# Mutating a minibinder against a Bacillus acyl-CoA thioesterase

The target was an acyl-CoA thioesterase from Bacillus, or possibly one domain of it.

Target sequence: MFKHDIIVRSSEYDFFRPVNNANYLIYFEEARNQLYQIFNSSLKIKSWNLIIASIQCDFIHEVISTEKVTIYTWISQVGNTSFQVEHAIQDEHQNWIARGKVILAHFNFQLKNSIPLPKEIKHLLSEHNEEPNGIPKLRSKHTHHFILI

Starting binder sequence: GLEELVKKYWDLRSFVRDFPEKPNSPEDYIEEAEEMIKELEDLIEEFEEALDDDDNDDDDKEEIERFIAMLYNAKQLIEVLKAHAEYIAEEQNQ

A model of the two together, with the target as the first chain:
């Protein structure tokens, strides 16, 4: 499990506007990019292309007055050519405000196909599977699912 | 050039960041999201054509592939926001 604090922007003129849901998607992406940098640095793998095969985002609670959110990120499944990253966002009042699930595929653009994950990456991903306590369940409704290239 | 395409990618990503959670007109947001998706698809095609160009060496092709992945993933984020606006529009009509 990886933990990441983000300072969110809020203004007096935004008093009646909750934190923008689009920012949660950006926060999830930033948390994943930091994860990839750790793997690339540790394993000295020069380049591996990951594409989003599926993404789900559950917006649990609107948050009007917070300056900080905490992003939790973990690897819930590791396949041969893909892996599943999960996210949860908690505000500074310990409220769960969003959940994310992303399936990432290792992709070769010249072959136009998914290819196996390197063994070292599979091993490292499998070591980060612990989820935070008390997180809300992902909804089974397909609010924001997307299909591959 | 490639520098111009990188700048356009960052401009499109800023649009995602500034997307309103509760648009006053979900239909207007859906239309904007569709335009952004088309722009991203056009950029992806342009980079795919550059990937097939024999004048690019292996290091250039690796960088082009990274940009294709970034653009594709940005498109998926806008697709999520578009789907959310579509859900809001359906809810308002019920």
């Amino acid at each position: 499990m990886f933990k990441h604090d983000i300072i969110v922007r809020s203004s007096e003129y935004d008093f009646f506007r909750p934190v923008n849901n689009a920012n949660y998607l950006i926060y999830f992406e930033e948390a994943r990019n930091q994860l990839y940098q750790i793997f690339n640095s540790s394993l000295k793998i020069k380049s591996w292309n990951l594409i989003i095969a599926s993404i789900q985002c559950d917006f649990i609670h609107e948050v009007i007055s917070t300056e900080k959110v905490t992003i939790y990120t973990w690897i819930s499944q590791v396949g041969n050519t893909s892996f599943q990253v999960e996210h949860a966002i908690q505000d500074e009042h310990q409220n769960w405000i969003a959940r994310g699930k992303v399936i990432l595929a290792h992709f070769n653009f010249q072959l136009k196909n998914s290819i196996p994950l390197p063994k070292e990456i599979k091993h490292l991903l499998s070591e980060h599977n612990e989820e935070p306590n008390g997180i809300p369940k992902l909804r089974s409704k397909h609010t924001h699912h997307f299909i591959l290239i | 050039g490639l520098e111009e395409l990188v700048k356009k990618y960052w401009d499109l990503r800023s649009f995602v960041r500034d997307f309103p959670e509760k648009p006053n007109s979900p239909e207007d947001y859906i239309e904007e999201a569709e335009e952004m998706i088309k722009e991203l698809e056009d950029l992806i095609e342009e980079f795919e054509e550059a990937l097939d160009d024999d004048d690019n060496d292996d290091d250039d092709k690796e960088e082009i592939e990274r940009f294709i992945a970034m653009l594709y993933n940005a498109k998926q984020l806008i697709e999520v926001l578009k789907a959310h606006a579509e859900y809001i529009a359906e809810e308002q009509n019920q």

All structures and binding effects described here were computed rather than measured.

## Arg66Lys + Ile68Gln

With Arg66Lys + Ile68Gln, the binder was predicted to grip the target far worse. In binder helix 3, Ile68 had rested against target Phe109, while Arg66 had grazed Ser47 and Asn49. The variant could not be placed reliably on the target. Putting a polar amide beside the aromatic ring may have been costly, but neither mutation was tested alone.

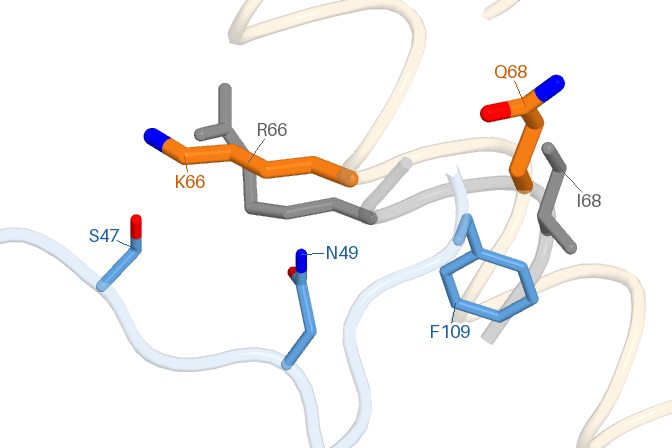
Arg66Lys + Ile68Gln near target Ser47, Asn49 and Phe109, with old side chains gray, new ones orange and target residues blue. Here and below, any dashes link polar atoms that lie close in one sampled model; only those that persist from model to model count as bonds in the text.

## Val16Tyr + Leu51Trp + Glu79Trp

Val16Tyr + Leu51Trp + Glu79Trp left predicted binding essentially unchanged from the parent sequence. The pose shifted, and Tyr16 in helix 1 met target Ile26 and hydrogen-bonded to Glu29, where valine had only brushed Ile26. Trp51 in helix 2 grazed target Gln110, and Trp79 in helix 3 reached Leu148. These extra contacts brought no net gain, and the mutations were dropped.

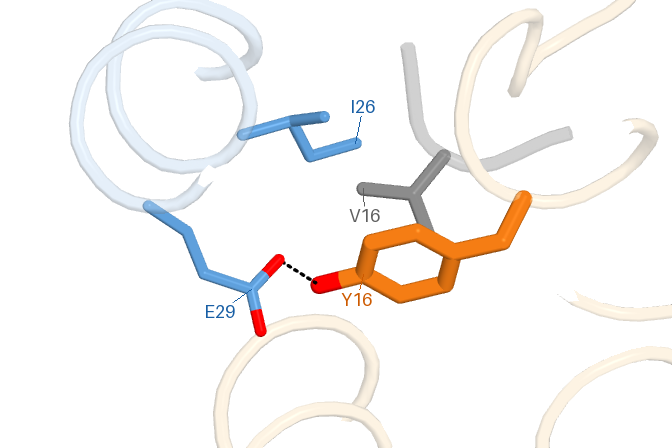
Val16Tyr beside target Ile26 and Glu29, with the old binder laid onto the new pose.

## Phe19Asp

Judged against the parent sequence, the Phe19Asp variant's modelled hold was neither firmer nor looser. Neither side chain at this loop position touched the target consistently, which may explain why a new charge was tolerated even though the pose moved. Phenylalanine stayed.

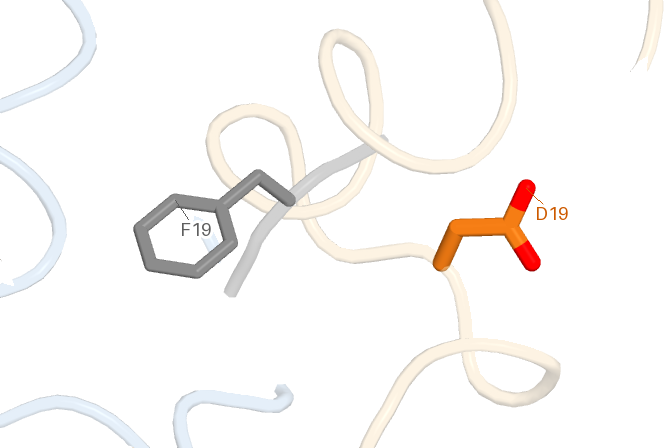
Phe19Asp, with the old binder laid onto the new pose and no target residue close enough to draw.

## Glu21Gln + Val80Trp + His84Tyr

With Glu21Gln + Val80Trp + His84Tyr, the binder was predicted to grip better. In helix 3, Trp80 kept valine's contacts with target Leu25, Ile55 and Phe146 and extended to Cys57 and Phe59, suggesting a hydrophobic patch with room for a large ring. Tyr84 kept target Phe59 and added Pro18, but lost histidine's packing and hydrogen bond with His144.

In the binder loop, Gln21 gained a hydrogen bond to target Arg9. No single mutation could claim the improvement, and all three entered the parent sequence.

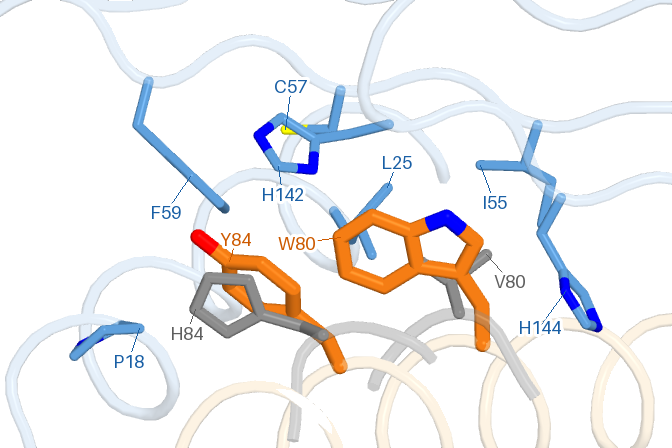
Val80Trp + His84Tyr among target Pro18, Leu25, Ile55, Cys57, Phe59 and His144.

## Leu77Ile

Leu77Ile improved predicted binding relative to the parent sequence. At this helix 3 position, leucine had been leaning on target Glu29 alone, whereas isoleucine also met Leu25 and Ile52. Binder Phe19 and Leu81 gained contact with target Ile26, and binder Ala83 with Phe146. Isoleucine is leucine's size but branches nearer the backbone, so shape probably made the difference. It was carried forward.

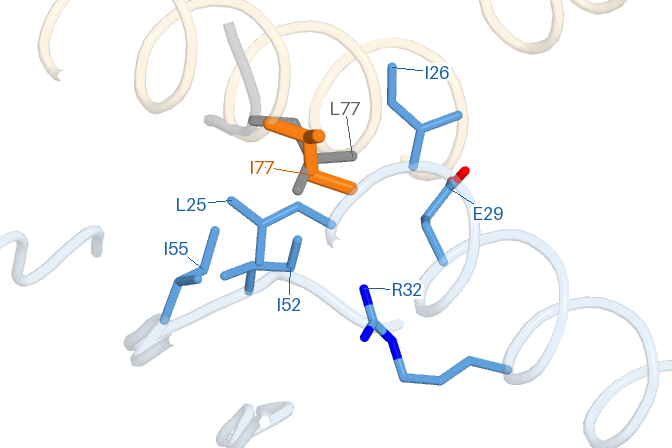
Leu77Ile among target Leu25, Glu29 and Ile52.

## Ser25Gln + Glu62Trp + Ala69Val

The Ser25Gln + Glu62Trp + Ala69Val variant's computed hold was looser than the parent sequence's. In helix 3, Trp62 settled against target Lys46 and Ser47, and Val69 added Asn49 to its Phe109 contact. However, the pose shifted: loop residue 25 lost its light touch on target Phe16, and binder Phe19, Pro26 and Tyr29 left Ile26, Phe16 and Val19, respectively. Local gains apparently came at a cost elsewhere, and the variant was discarded.

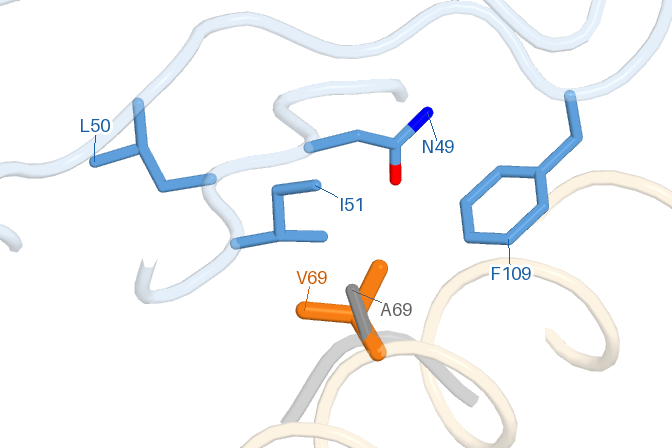
Ala69Val near target Asn49 and Phe109.

## Asn73Val

With Asn73Val, the binder was expected to grip worse. From helix 3, Asn73 had hydrogen-bonded to the backbone of target Leu50 and Ile52 while lying against Ile51 and Ile52. Valine kept only the Ile52 packing. Exposed backbone groups on a strand need polar partners, which probably explains the advantage of asparagine, and it was retained.

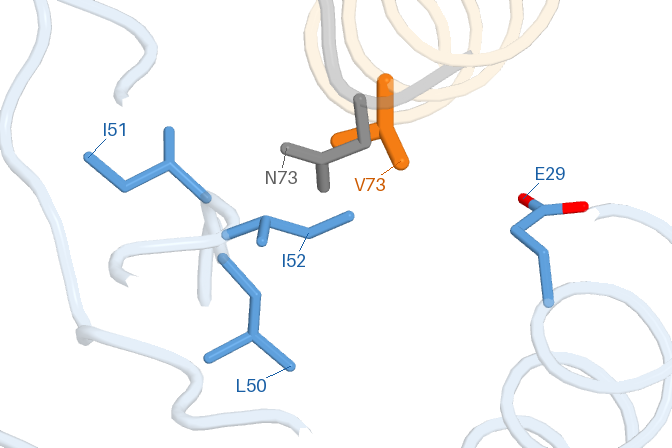
Asn73Val beside target Leu50, Ile51 and Ile52.

## Tyr84Gly + Ala85Ser

Tyr84Gly + Ala85Ser greatly weakened predicted binding. Glycine lost tyrosine's contacts with target Ala22 and Phe59, serine exchanged alanine's packing against Val19 for a glancing touch on Phe16, and the pose moved. Glycine also tends to destabilize helices, so both the interface and helix 3 may have suffered. Neither mutation was kept.

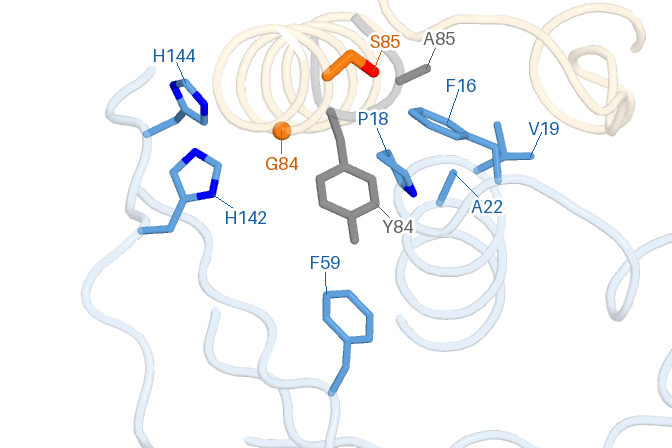
Tyr84Gly + Ala85Ser near target Phe16, Val19, Ala22 and Phe59.

## Ile77Phe

Against the parent sequence, the Ile77Phe variant's modelled hold was far looser. The ring touched target Leu25 and Ile26 but gave up Glu29 and Ile52. As the pose shifted, binder Phe19 and Leu81 lost target Ile26, and binder Pro26 lost Phe16. Phenylalanine was probably too bulky for this site and was not adopted.

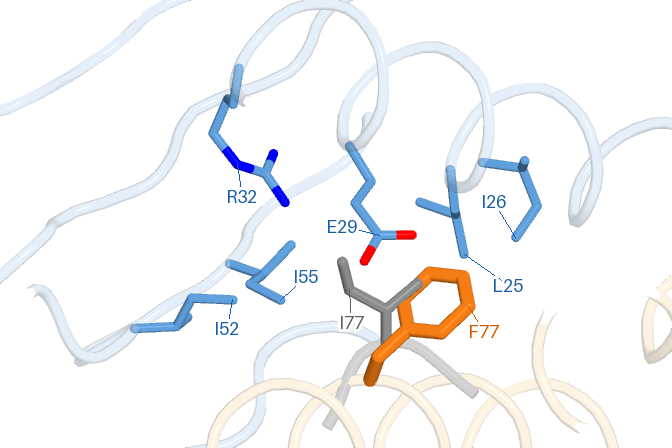
Ile77Phe among target Leu25, Ile26, Glu29 and Ile52.

## Pro26Val + Ala69Ser

With Pro26Val + Ala69Ser, the predicted grip was about the same. Val26 in helix 2 kept target Phe16 and added Phe15, while Ser69 sat against target Phe109 as alanine had. These modest changes seemed to preserve the existing packing, and the parent sequence stood.

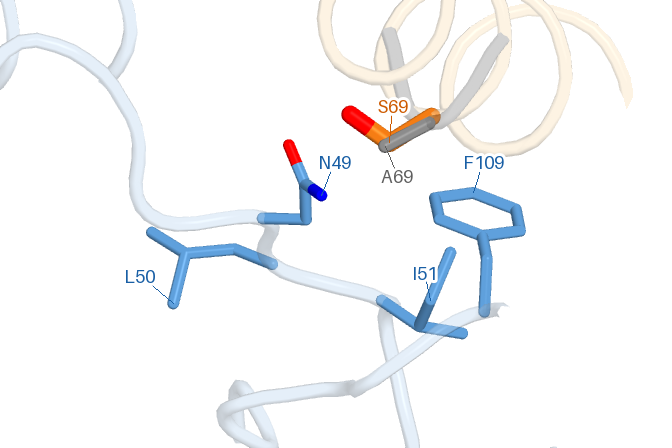
Ala69Ser near target Asn49 and Phe109.

## Lys22Arg + Tyr84Leu

Lys22Arg + Tyr84Leu weakened computed binding. Neither lysine nor arginine at binder loop position 22 engaged the target steadily. Leu84 only skimmed target Ala22 and Phe59, against which tyrosine had packed, making the lost ring the likelier cause, though this pair could not establish that. Both mutations were dropped.

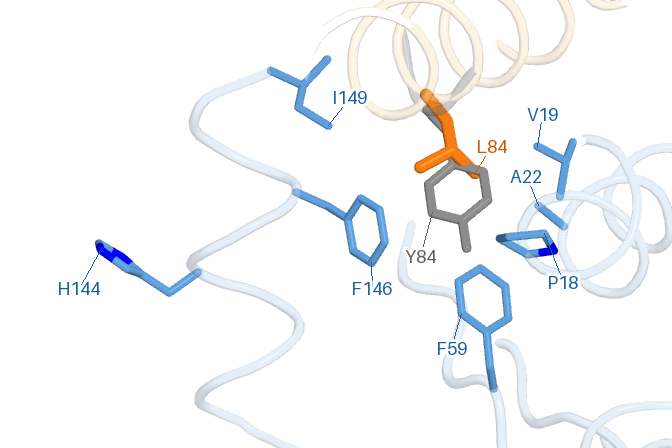
Tyr84Leu near target Ala22, Phe59 and Phe146.

## Gln76Arg

The Gln76Arg variant's predicted hold was neither firmer nor looser than the parent sequence's. In helix 3, glutamine had lightly touched target Ile52 and Ile55. Arginine lay against Ile52 and hydrogen-bonded to its backbone and that of Ala53, but binder Phe19 and Leu81 lost target Ile26. Gains and losses may have cancelled, and arginine was not kept.

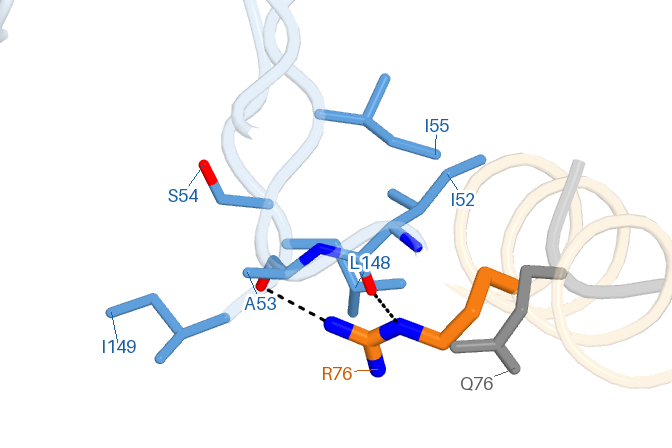
Gln76Arg beside target Ile52, Ala53 and Ile55.

## Ile77Gln

With Ile77Gln, the binder was predicted to grip far worse. Glutamine hydrogen-bonded to target Glu29 and still touched Ile52, but lost Leu25, while binder Phe19 and Leu81 again left target Ile26. The new bond probably could not repay the cost of taking an amide out of water and placing it among hydrophobic neighbours. Isoleucine remained.

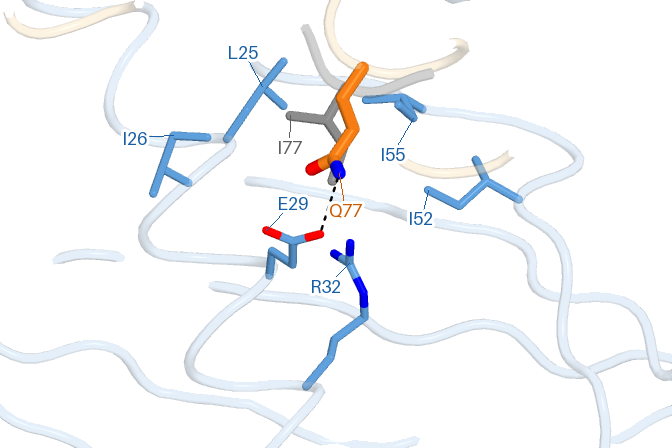
Ile77Gln among target Leu25, Glu29 and Ile52.

## Tyr84Leu

On its own, Tyr84Leu weakened predicted binding relative to the parent sequence. Leucine contacted target Phe146 instead of Ala22 and Phe59, and binder Ala83 lost Phe146. The setback therefore did not require Lys22Arg, and it suggested that tyrosine's reach or flat ring mattered beyond simple hydrophobicity. Tyrosine stayed.

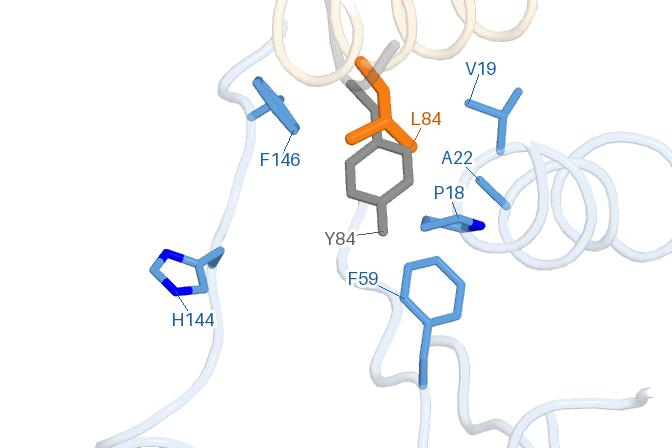
Tyr84Leu among target Ala22, Phe59 and Phe146.

## Lys22Gln

Compared with the parent sequence, the Lys22Gln variant's computed hold was about the same. Unlike lysine, glutamine hydrogen-bonded to the backbone of target Ser10. Such a bond may gain little when it merely replaces one to water. The mutation was not carried forward.

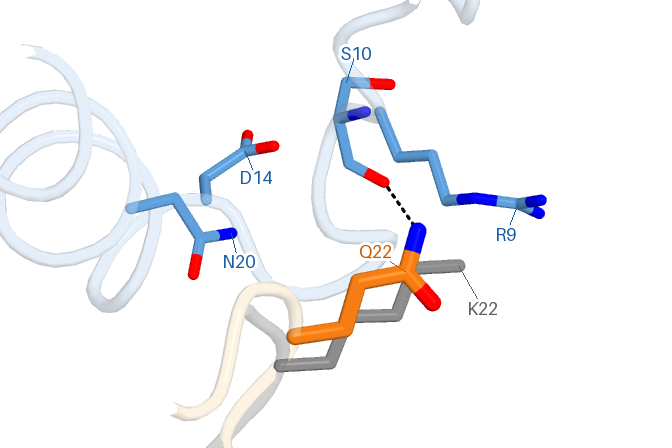
Lys22Gln near target Arg9, Ser10 and Asp14.

## Trp80Ile

With Trp80Ile, the modelled grip was worse. Isoleucine kept target Phe146 and found Leu148, but lost Leu25, Ile55, Cys57 and Phe59. Farther along the helix, binder Glu65 and Ile68 came off target Phe109. This single mutation supported the idea that the patch needed a large side chain, and tryptophan was retained.

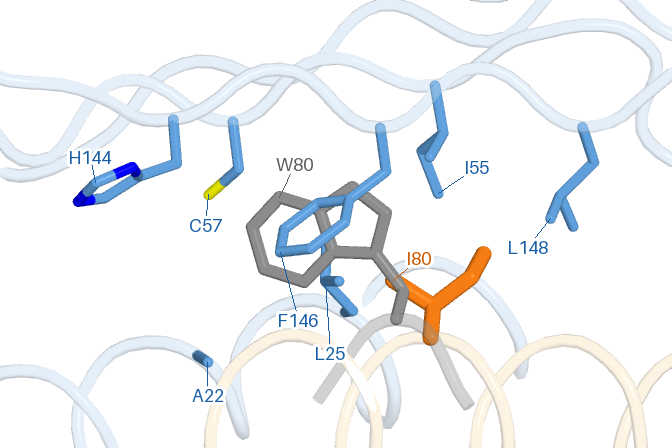
Trp80Ile among target Leu25, Ile55, Cys57, Phe146 and Leu148.

## Lys22Tyr + Ile78Phe

Lys22Tyr + Ile78Phe improved predicted binding. Neither original residue had made lasting contact. Tyr22 lay against target Arg9, Ser10 and Asp14 and hydrogen-bonded to the Ser10 backbone, while Phe78 in helix 3 reached target Ile26. Glutamine at 22 had made a similar bond without benefit, so the added ring packing plausibly helped, though either ring might have been responsible. Both joined the parent sequence.

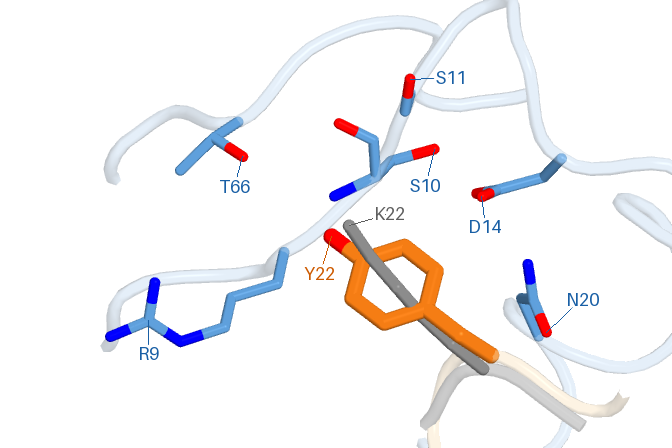
Lys22Tyr near target Arg9, Ser10 and Asp14.

## Gln76Ala

Judged against the parent sequence, the Gln76Ala variant's predicted hold was firmer. In that parent, glutamine had hydrogen-bonded to the backbone of target Ile52. Alanine gave up the bond, stayed against Ile52 and added Phe146. Binder Trp80 and Tyr84 gained target His142, and binder Tyr72 moved from Ile51 to Ile149.

Binder Arg13 lost a salt bridge to target Glu30, and binder Ile77 lost Ile52. Even so, the smaller side chain may have let helix 3 settle closer to the target's C-terminal segment. Alanine was kept.

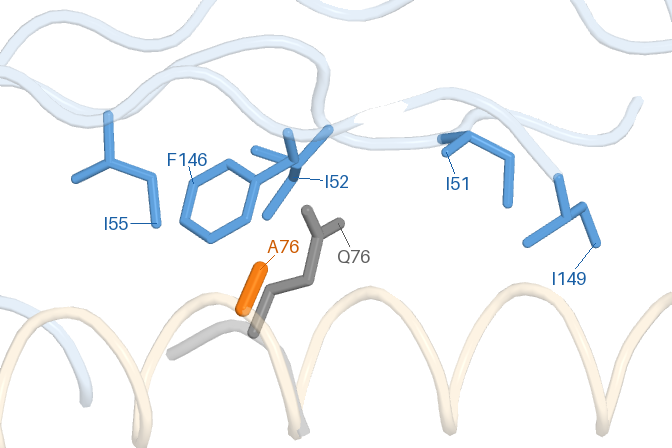
Gln76Ala among target Ile51, Ile52, Phe146 and Ile149.

## The resulting design and what the target favors

The best design carried Glu21Gln + Lys22Tyr + Gln76Ala + Leu77Ile + Ile78Phe + Val80Trp + His84Tyr. It was predicted to bind far better than the starting binder, with a confidently modelled interface.

Final binder sequence: GLEELVKKYWDLRSFVRDFPQYPNSPEDYIEEAEEMIKELEDLIEEFEEALDDDDNDDDDKEEIERFIAMLYNAKAIFEWLKAYAEYIAEEQNQ

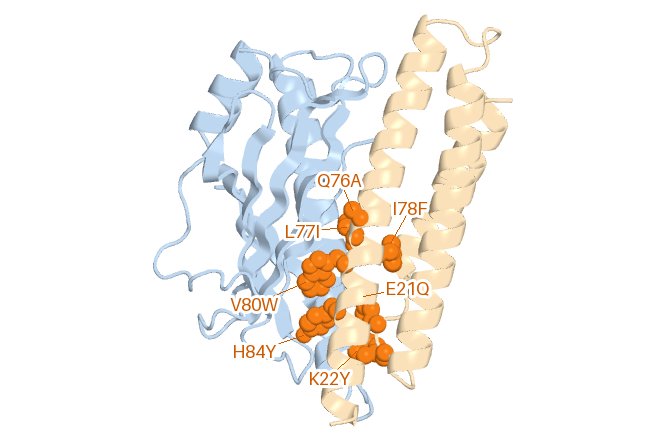
The final complex, with the target pale blue, the binder pale orange and side chains that differ from the start as orange spheres.

The predictions favored an interface carried by binder helix 3. Position 80 suited tryptophan, spanning target Leu25, Ile55, Cys57 and Phe59, and position 84 suited tyrosine, against Ala22 and Phe59. Position 77 preferred compact, branched isoleucine, position 76 did best with small alanine, and position 73 favored asparagine for bonding to the target backbone.

Evidence from combined mutations was less direct, but supported a hydrophobic residue at binder position 68 facing target Phe109, aromatic rings at 22 and 78, and glutamine at 21.

The predictions argued against phenylalanine or glutamine at binder position 77, smaller nonaromatic replacements for Trp80 or Tyr84, and removal of the Asn73 hydrogen bonds. New contacts alone were a poor guide, since several variants added them without any predicted benefit.